Interviewer: The target is a DinB-like domain-containing protein from Thermoactinomycetaceae.

Target sequence: MMDGLKKQTGGMTVNHFLITQFEMGRERLQSFLQSTPETLSDQMPKGFNNTIHWNAGHILTVADALFELKMLPPKYKELFWNGTKPADWTGDVPSLKTLISQLQEQMEPIKETLSDGLEKKLEKPIQLPNGYQMETTGSVVGFNNSHEAIHMGYMNALKRTIEGQSQ

Starting binder sequence: SEERREIFRDLLEEYEELKEEMEELYPRLKSNDPEDPEEREELIAQTIEIMGAAEEQIELLREILR

Predicted structure:
Amino acid sequence: MMDGLKKQTGGMTVNHFLITQFEMGRERLQSFLQSTPETLSDQMPKGFNNTIHWNAGHILTVADALFELKMLPPKYKELFWNGTKPADWTGDVPSLKTLISQLQEQMEPIKETLSDGLEKKLEKPIQLPNGYQMETTGSVVGFNNSHEAIHMGYMNALKRTIEGQSQ
Amino acid sequence: SEERREIFRDLLEEYEELKEEMEELYPRLKSNDPEDPEEREELIAQTIEIMGAAEEQIELLREILR
Repeated sequence: MMDGLKKQTGGMTVNHFLITQFEMGRERLQSFLQSTPETLSDQMPKGFNNTIHWNAGHILTVADALFELKMLPPKYKELFWNGTKPADWTGDVPSLKTLISQLQEQMEPIKETLSDGLEKKLEKPIQLPNGYQMETTGSVVGFNNSHEAIHMGYMNALKRTIEGQSQ
Repeated sequence: SEERREIFRDLLEEYEELKEEMEELYPRLKSNDPEDPEEREELIAQTIEIMGAAEEQIELLREILR
């Protein structure tokens, strides 16, 4: 099933579900965003505090930070980080089309951080309850996968709401 | 690391706000009489899933940051 993906990473358990999950999630996100008209992506229906556009930037920006890529302009945190909202945006904001391209471009650098294996220990492990630690590269991937999935669900709720209101 | 812990603090706040947002949206979805009941049911189901997933992350992050 996932045989080809395991060969890409080499050196580790041949079948790495977390990397496959990341790739499938980004593929779904790419399709979702590409099928979303740009005019829809900036709408904020009643009951919501952000937009599809913001969520796309948020996923990109949080992943850059979690994997310590440091590839995005500092302005992205001013636009897309936790505590920001599109209602406060001023000046130039990257377009949805730009963010879609950057999400695709981000995949290889993220996978490169995983090339030494998902069992590779983090320099500074994070203590969890019951004596467990978030201490491997794989745990960062798992955490990011959950974060992206939650925001994908939120964007789906946004899109359904906007389309149901005949914006 | 200190940087990663800062990210986790920010994510905890994010999930807490997301959960509150969905909790406010949910009763409005139940109280309306929409023209498309199937879409409404799917949106309600999505809202419930988001709230549950957010709560799981909140519990994990609170333990990480303890």

Designer: Every structure and binding outcome here is a computed prediction, not a measurement.

Interviewer: The first mutant is L11Q, in the binder's first helix, where leucine rests against target H147. What happens?

Designer: Predicted binding is reduced, and the model cannot place the binder with confidence. Glutamine probably brings a polar amide into a spot that prefers a nonpolar side chain.

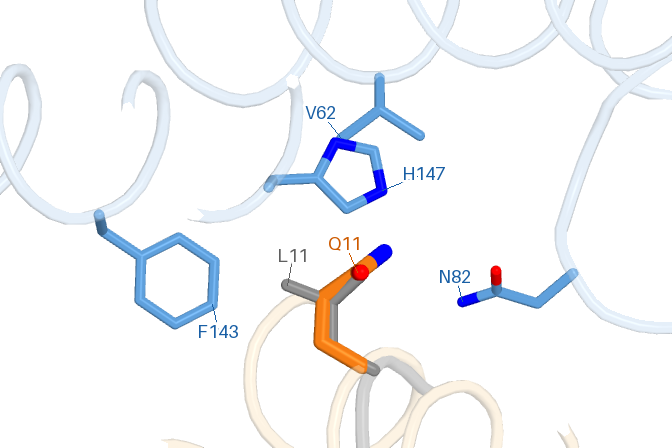
Binder mutation L11Q near target V62, F143 and H147, with the old side chain gray, the new one orange and target residues blue. In every panel, a dashed line is a polar contact in that particular model; the text follows the consensus of the predictions, so the two can differ.

Interviewer: What about L11R, replacing the same leucine beside target H147?

Designer: The modelled interface deteriorates, again with no reliable placement. A long, charged side chain may be hard to accommodate against the histidine.

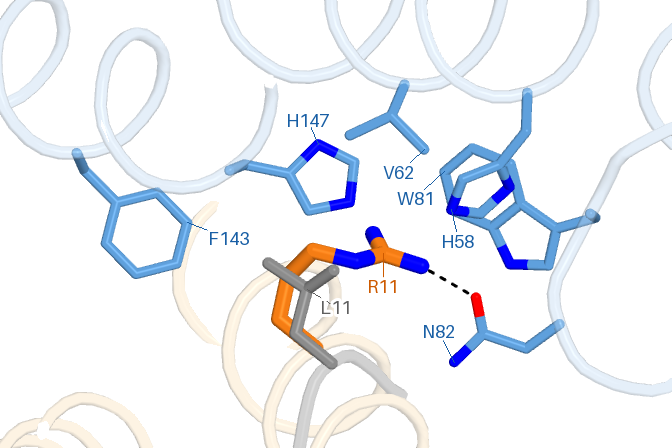
Binder mutation L11R with target H58, W81, F143 and H147.

Interviewer: In the binder's second helix, L61 contacts target F143. How does L61M fare?

Designer: It is expected to reduce affinity. The binding arrangement becomes uncertain, so there are no dependable contacts to explain why. Perhaps flexible methionine fits the aromatic ring less well than branched leucine.

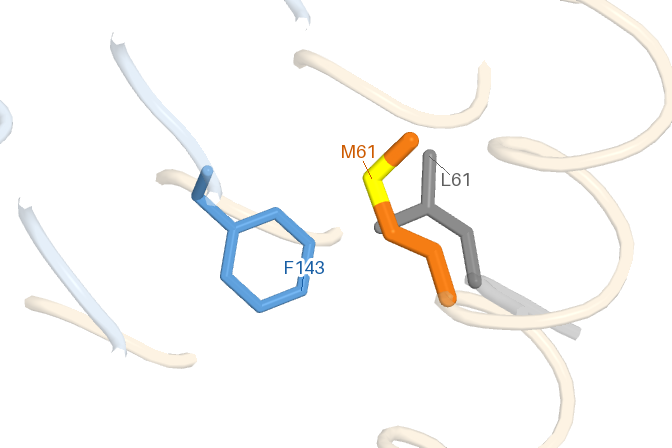
Binder mutation L61M with target F143.

Interviewer: And L11M, back at the leucine on target H147?

Designer: Predicted binding is essentially unchanged. Methionine keeps the H147 contact, although binder R4 loses its salt bridge to target E68. Taken with glutamine and arginine, this suggests that position 11 needs to be hydrophobic. We stay with the starting design.

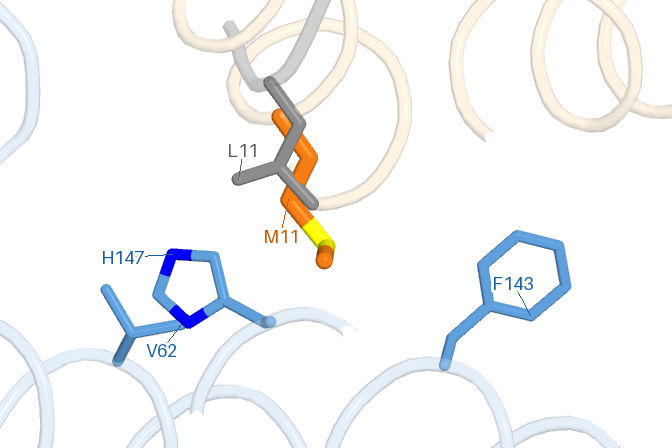
Binder mutation L11M with target V62, F143 and H147.

Interviewer: Binder I7, in the first helix, nestles against target A65, L66 and W81. What does I7L do?

Designer: The modelled interface is about as good as before. Leucine reaches the same residues, so this nonpolar patch seems to accept either branching pattern. The mutation is not kept.

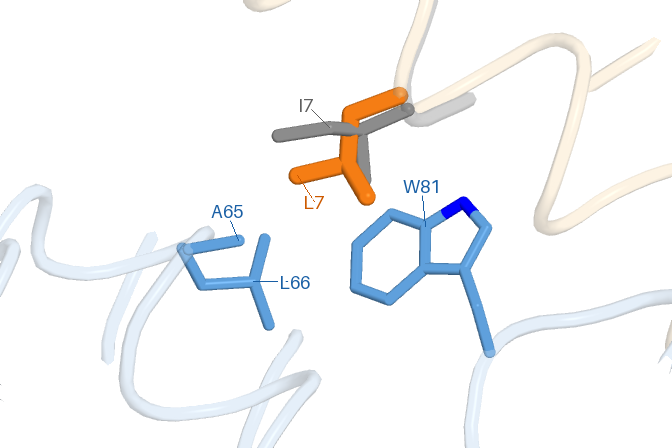
Binder mutation I7L with target A65, L66 and W81.

Interviewer: Its neighbour F8 lies against target I126, M134 and F143. What comes of F8Y?

Designer: Predicted binding is greatly improved, making this the best design so far. The ring still meets I126 and F143, leaves M134, and gains a hydrogen bond to target E135. Binder R4 adds a salt bridge to E135 and a hydrogen bond to the backbone of target E123, while binder R5 settles against I126. Binder L60 loses F143. The hydroxyl likely anchors this target loop while preserving most of the aromatic packing.

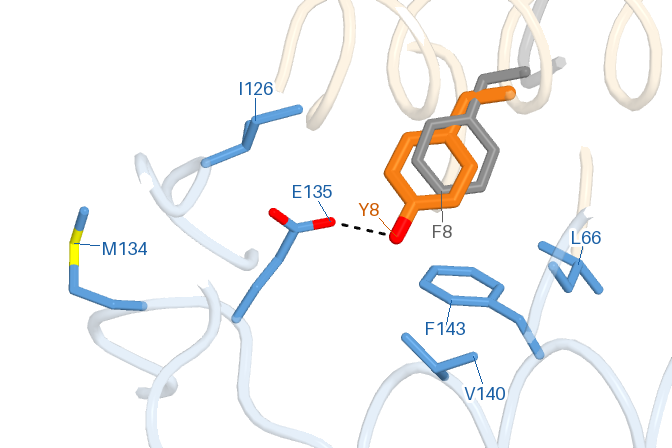
Binder mutation F8Y with target I126, M134, E135 and F143.

Interviewer: With Y8 in place, take S1N and L60E together. Binder S1, at the N terminus, makes a backbone hydrogen bond with target K124, and L60, in the second helix, touches target P129.

Designer: The modelled interface deteriorates sharply. N1 only grazes target E123 and K124, and E60 lies against target F143. Binder R4 loses its links to E123 and E135, and Y8 its hydrogen bond. A carboxylate beside a nonpolar ring could be costly, but the two mutations cannot be judged separately.

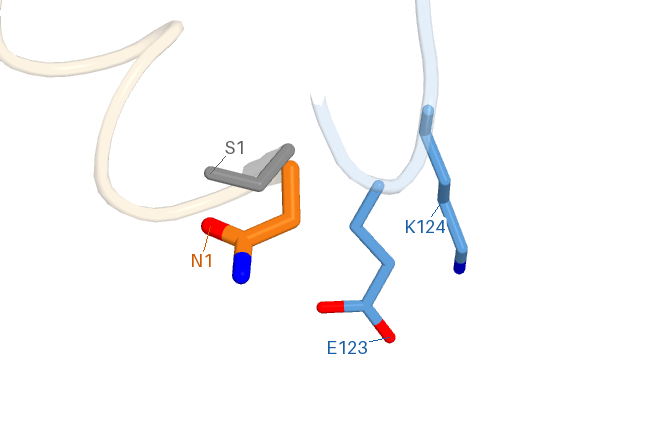
Binder mutation S1N with target E123 and K124.

Interviewer: Near the end of the second helix, binder I64 touches target I126, L128, P129 and F143. What about I64V?

Designer: This mutant is expected to reduce affinity. Valine keeps I126 and F143 and picks up M134, but loses L128 and P129. Being one carbon smaller, it may cover the loop less well in this version of the binder.

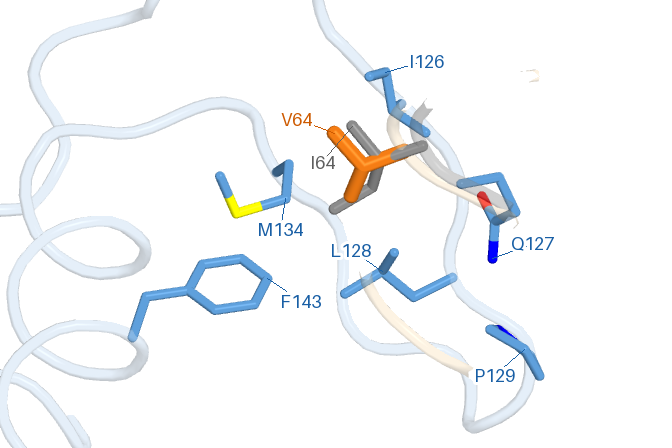
Binder mutation I64V with target I126, L128, P129, M134 and F143.

Interviewer: Binder Q46, in the second helix, sits on target G153 and A157 and hydrogen-bonds to N156. How does Q46I do?

Designer: Predicted binding is greatly reduced. Isoleucine retains only A157. Far away, binder S1 and R4 lose their bonds to target K124, E123 and E135, with R4 turning to the L66 backbone. The cost may reflect that wider shift in this design, beyond the missing amide.

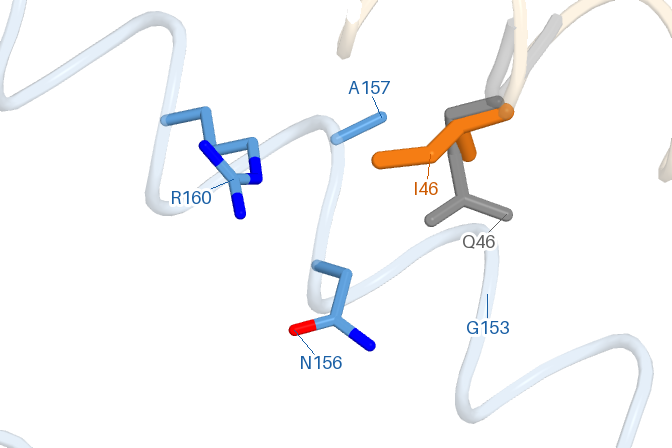
Binder mutation Q46I with target G153, N156, A157 and R160.

Interviewer: One turn earlier, binder L43 leans on target A157 and R160. What is the effect of L43D?

Designer: The modelled interface deteriorates. Aspartate forms a salt bridge with R160 but gives up A157. Binder Q46 also loses its hydrogen bond to target N156, and binder I50 its contact with target Y154. The charge pair apparently cannot replace the leucine's nonpolar packing.

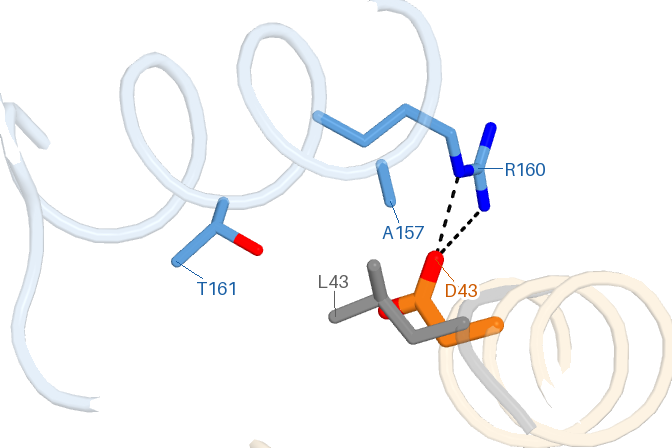
Binder mutation L43D with target A157, R160 and T161.

Interviewer: Binder E39, in the same helix, only brushes target R160. What about E39A?

Designer: Predicted binding is reduced. Alanine makes no lasting contact with the target. A loose attraction to R160 may be lost, though so faint a contact is thin evidence.

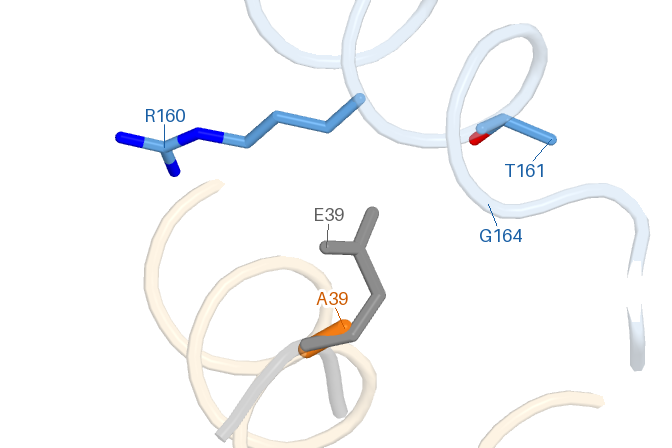
Binder mutation E39A with target R160, T161 and G164.

Interviewer: Next are L18I and R28Q, both in the first helix. Binder L18 contacts target Y154, while R28 just skims target K46 and G47.

Designer: The pair is expected to enhance affinity and becomes the best design so far. I18 stays on Y154, and Q28 has no persistent target contact. Binder E14 now packs against target H151, while binder I50 leaves Y154. Isoleucine may fit more snugly, or removing a positive charge near K46 may help, but neither mutation can be credited alone.

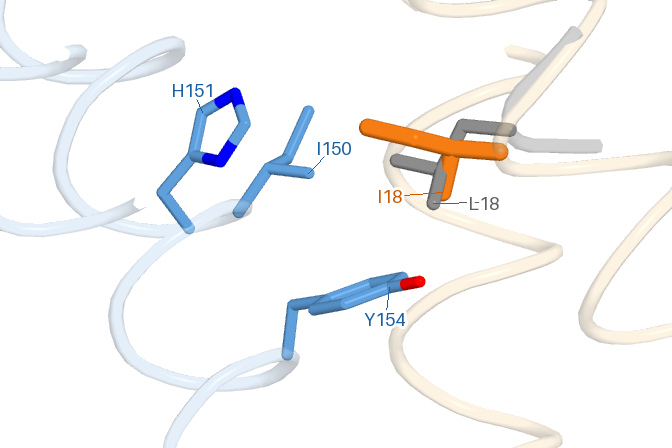
Binder mutation L18I with target I150, H151 and Y154.

Interviewer: Building on Y8, I18 and Q28, what do E39K and I50V do? In this design binder E39 forms a salt bridge with target R160, and I50, midway along the second helix, touches target G153.

Designer: There is no appreciable change in predicted binding, so neither is kept. K39 loses the bridge and only grazes target Q167, while V50 stays on G153. Binder M22 gains target F48, and binder Q57 gains target I150. Those gains may offset the loss, or the bridge may matter little, leaving the E39A result poorly explained.

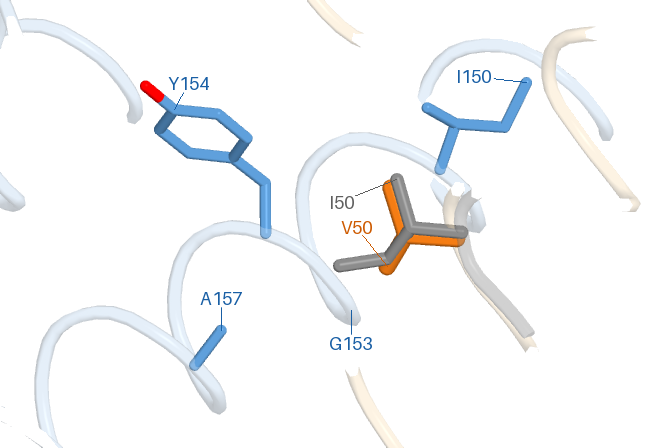
Binder mutation I50V with target I150, G153, Y154 and A157.

Interviewer: Binder L25, late in the first helix, rests on F48 in a target loop. How does L25V turn out?

Designer: The modelled interface deteriorates. Valine still touches F48 and adds G47, and binder M22 also reaches F48, so the contacts do not explain the decline. Valine's shorter reach or weaker preference for helices could be responsible.

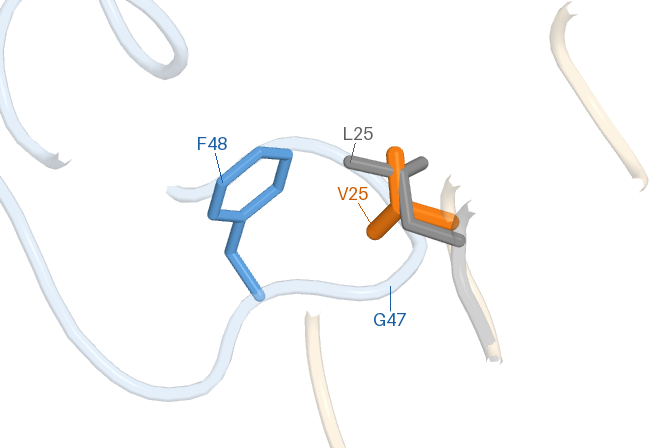
Binder mutation L25V with target G47 and F48.

Interviewer: Consider I64V with R66S. Binder I64 now touches target L128, P129 and F143, while R66, at the C terminus, has no regular partner on the target.

Designer: Predicted binding is about the same, and we keep neither. V64 holds only P129, and S66 remains free of the target. The earlier cost of valine does not show, which could reflect either R66S or the updated design.

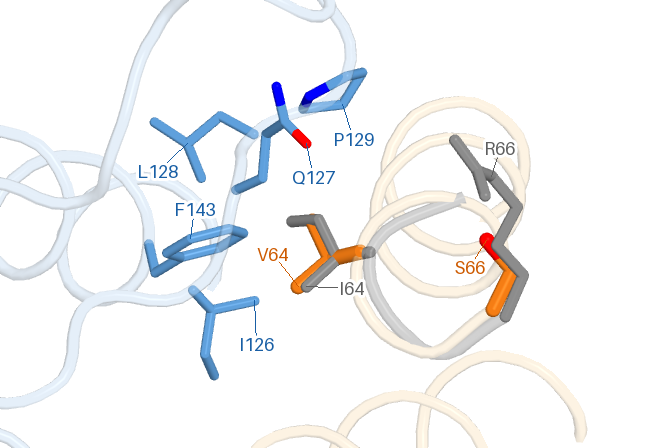
Binder mutations I64V and R66S with target I126, L128, P129 and F143.

Interviewer: What about L43P, where the binder's leucine currently contacts target A157?

Designer: A large reduction in affinity is expected. Proline has no sustained target contact, and at the far end binder S1 and R4 lose their hydrogen bonds to the target K124 and E123 backbones. Like aspartate, proline forfeits the packing on A157. It also lacks a backbone NH and probably distorts the second helix.

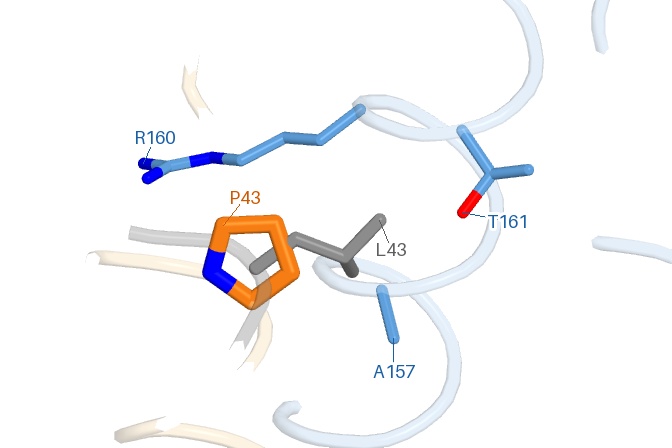
Binder mutation L43P with target A157, R160 and T161.

Interviewer: Suppose Q46I and I64V come together. Binder Q46 touches target G153 and A157 and hydrogen-bonds to N156, while I64 meets target L128, P129 and F143.

Designer: The modelled interface neither improves nor deteriorates noticeably, and the pair is set aside. I46 lies against N156, A157 and R160, while V64 keeps just P129. Each was unfavorable alone, before L18I and R28Q, so their effects seem to depend on context. Broader packing by I46 may make up for the hydrogen bond here.

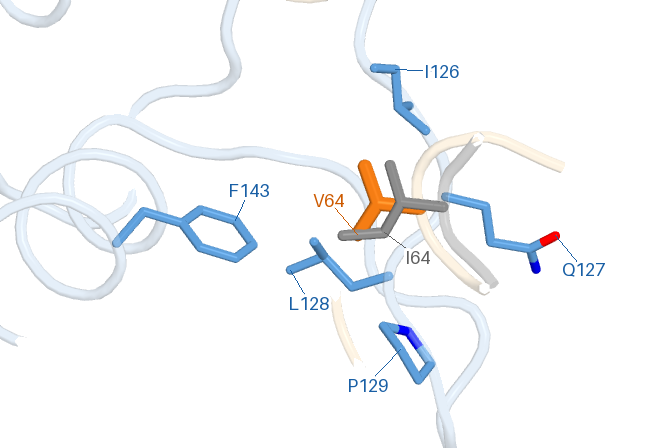
Binder mutation I64V with target I126, L128, P129 and F143.

Interviewer: And Q46I with L60I? Binder Q46 has those same partners, and L60 rests on target P129 and F143.

Designer: Predicted binding is again roughly unchanged, so neither is adopted. I46 contacts target A157 and R160, and I60 preserves both of leucine's contacts. This suggests that the N156 hydrogen bond is dispensable in this setting and that position 60 accepts another branched, nonpolar residue.

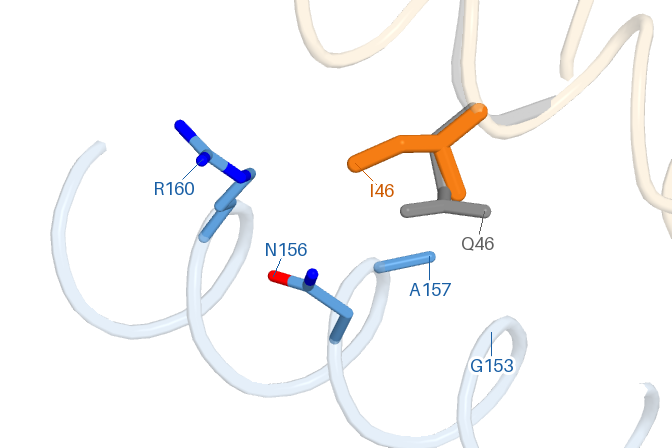
Binder mutation Q46I with target G153, N156, A157 and R160.

Interviewer: Which design is best overall?

Designer: The one carrying F8Y, L18I and R28Q. Its predicted binding is greatly improved over the start, and its interface is modelled with confidence.

Final binder sequence: SEERREIYRDLLEEYEEIKEEMEELYPQLKSNDPEDPEEREELIAQTIEIMGAAEEQIELLREILR

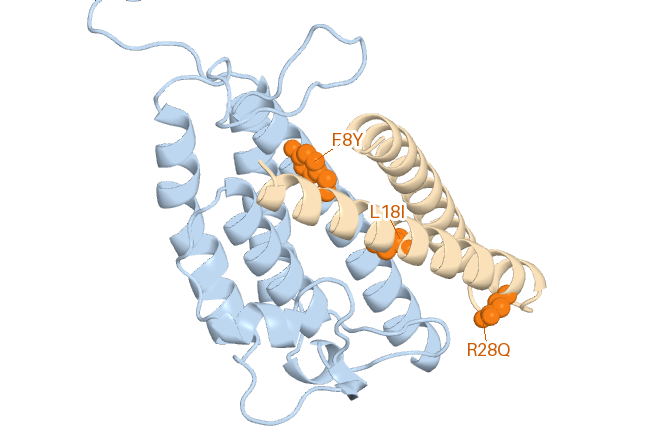
The whole final complex, with the target pale blue, the binder pale orange and side chains that differ from the start as orange spheres.

Interviewer: So what does this target want from a binder?

Designer: The predictions most clearly favor tyrosine at binder position 8, its ring on target I126 and F143 and its hydroxyl on E135, which binder R4 also engages. They favor hydrophobic residues along both helices: isoleucine or leucine at 7 against target A65, L66 and W81, leucine or methionine at 11 against H147, and leucine at 25 against F48 and at 43 against A157. Binder L60 and I64 cover target P129 and F143, and position 61 prefers leucine to methionine. I18, on target Y154, and Q28 are favored as a pair.

The modelled polar contacts include binder E14 with target H58, H147 and H151, binder D10 with W81, and binder E39 and E42 with R160, though of these only E39 is varied. The predictions argue against polar or charged residues at 11, aspartate or proline at 43, valine at 25, alanine at 39, and S1N combined with L60E. Glutamine at 46 and isoleucine at 64 are the safer choices, since their replacements are at best neutral.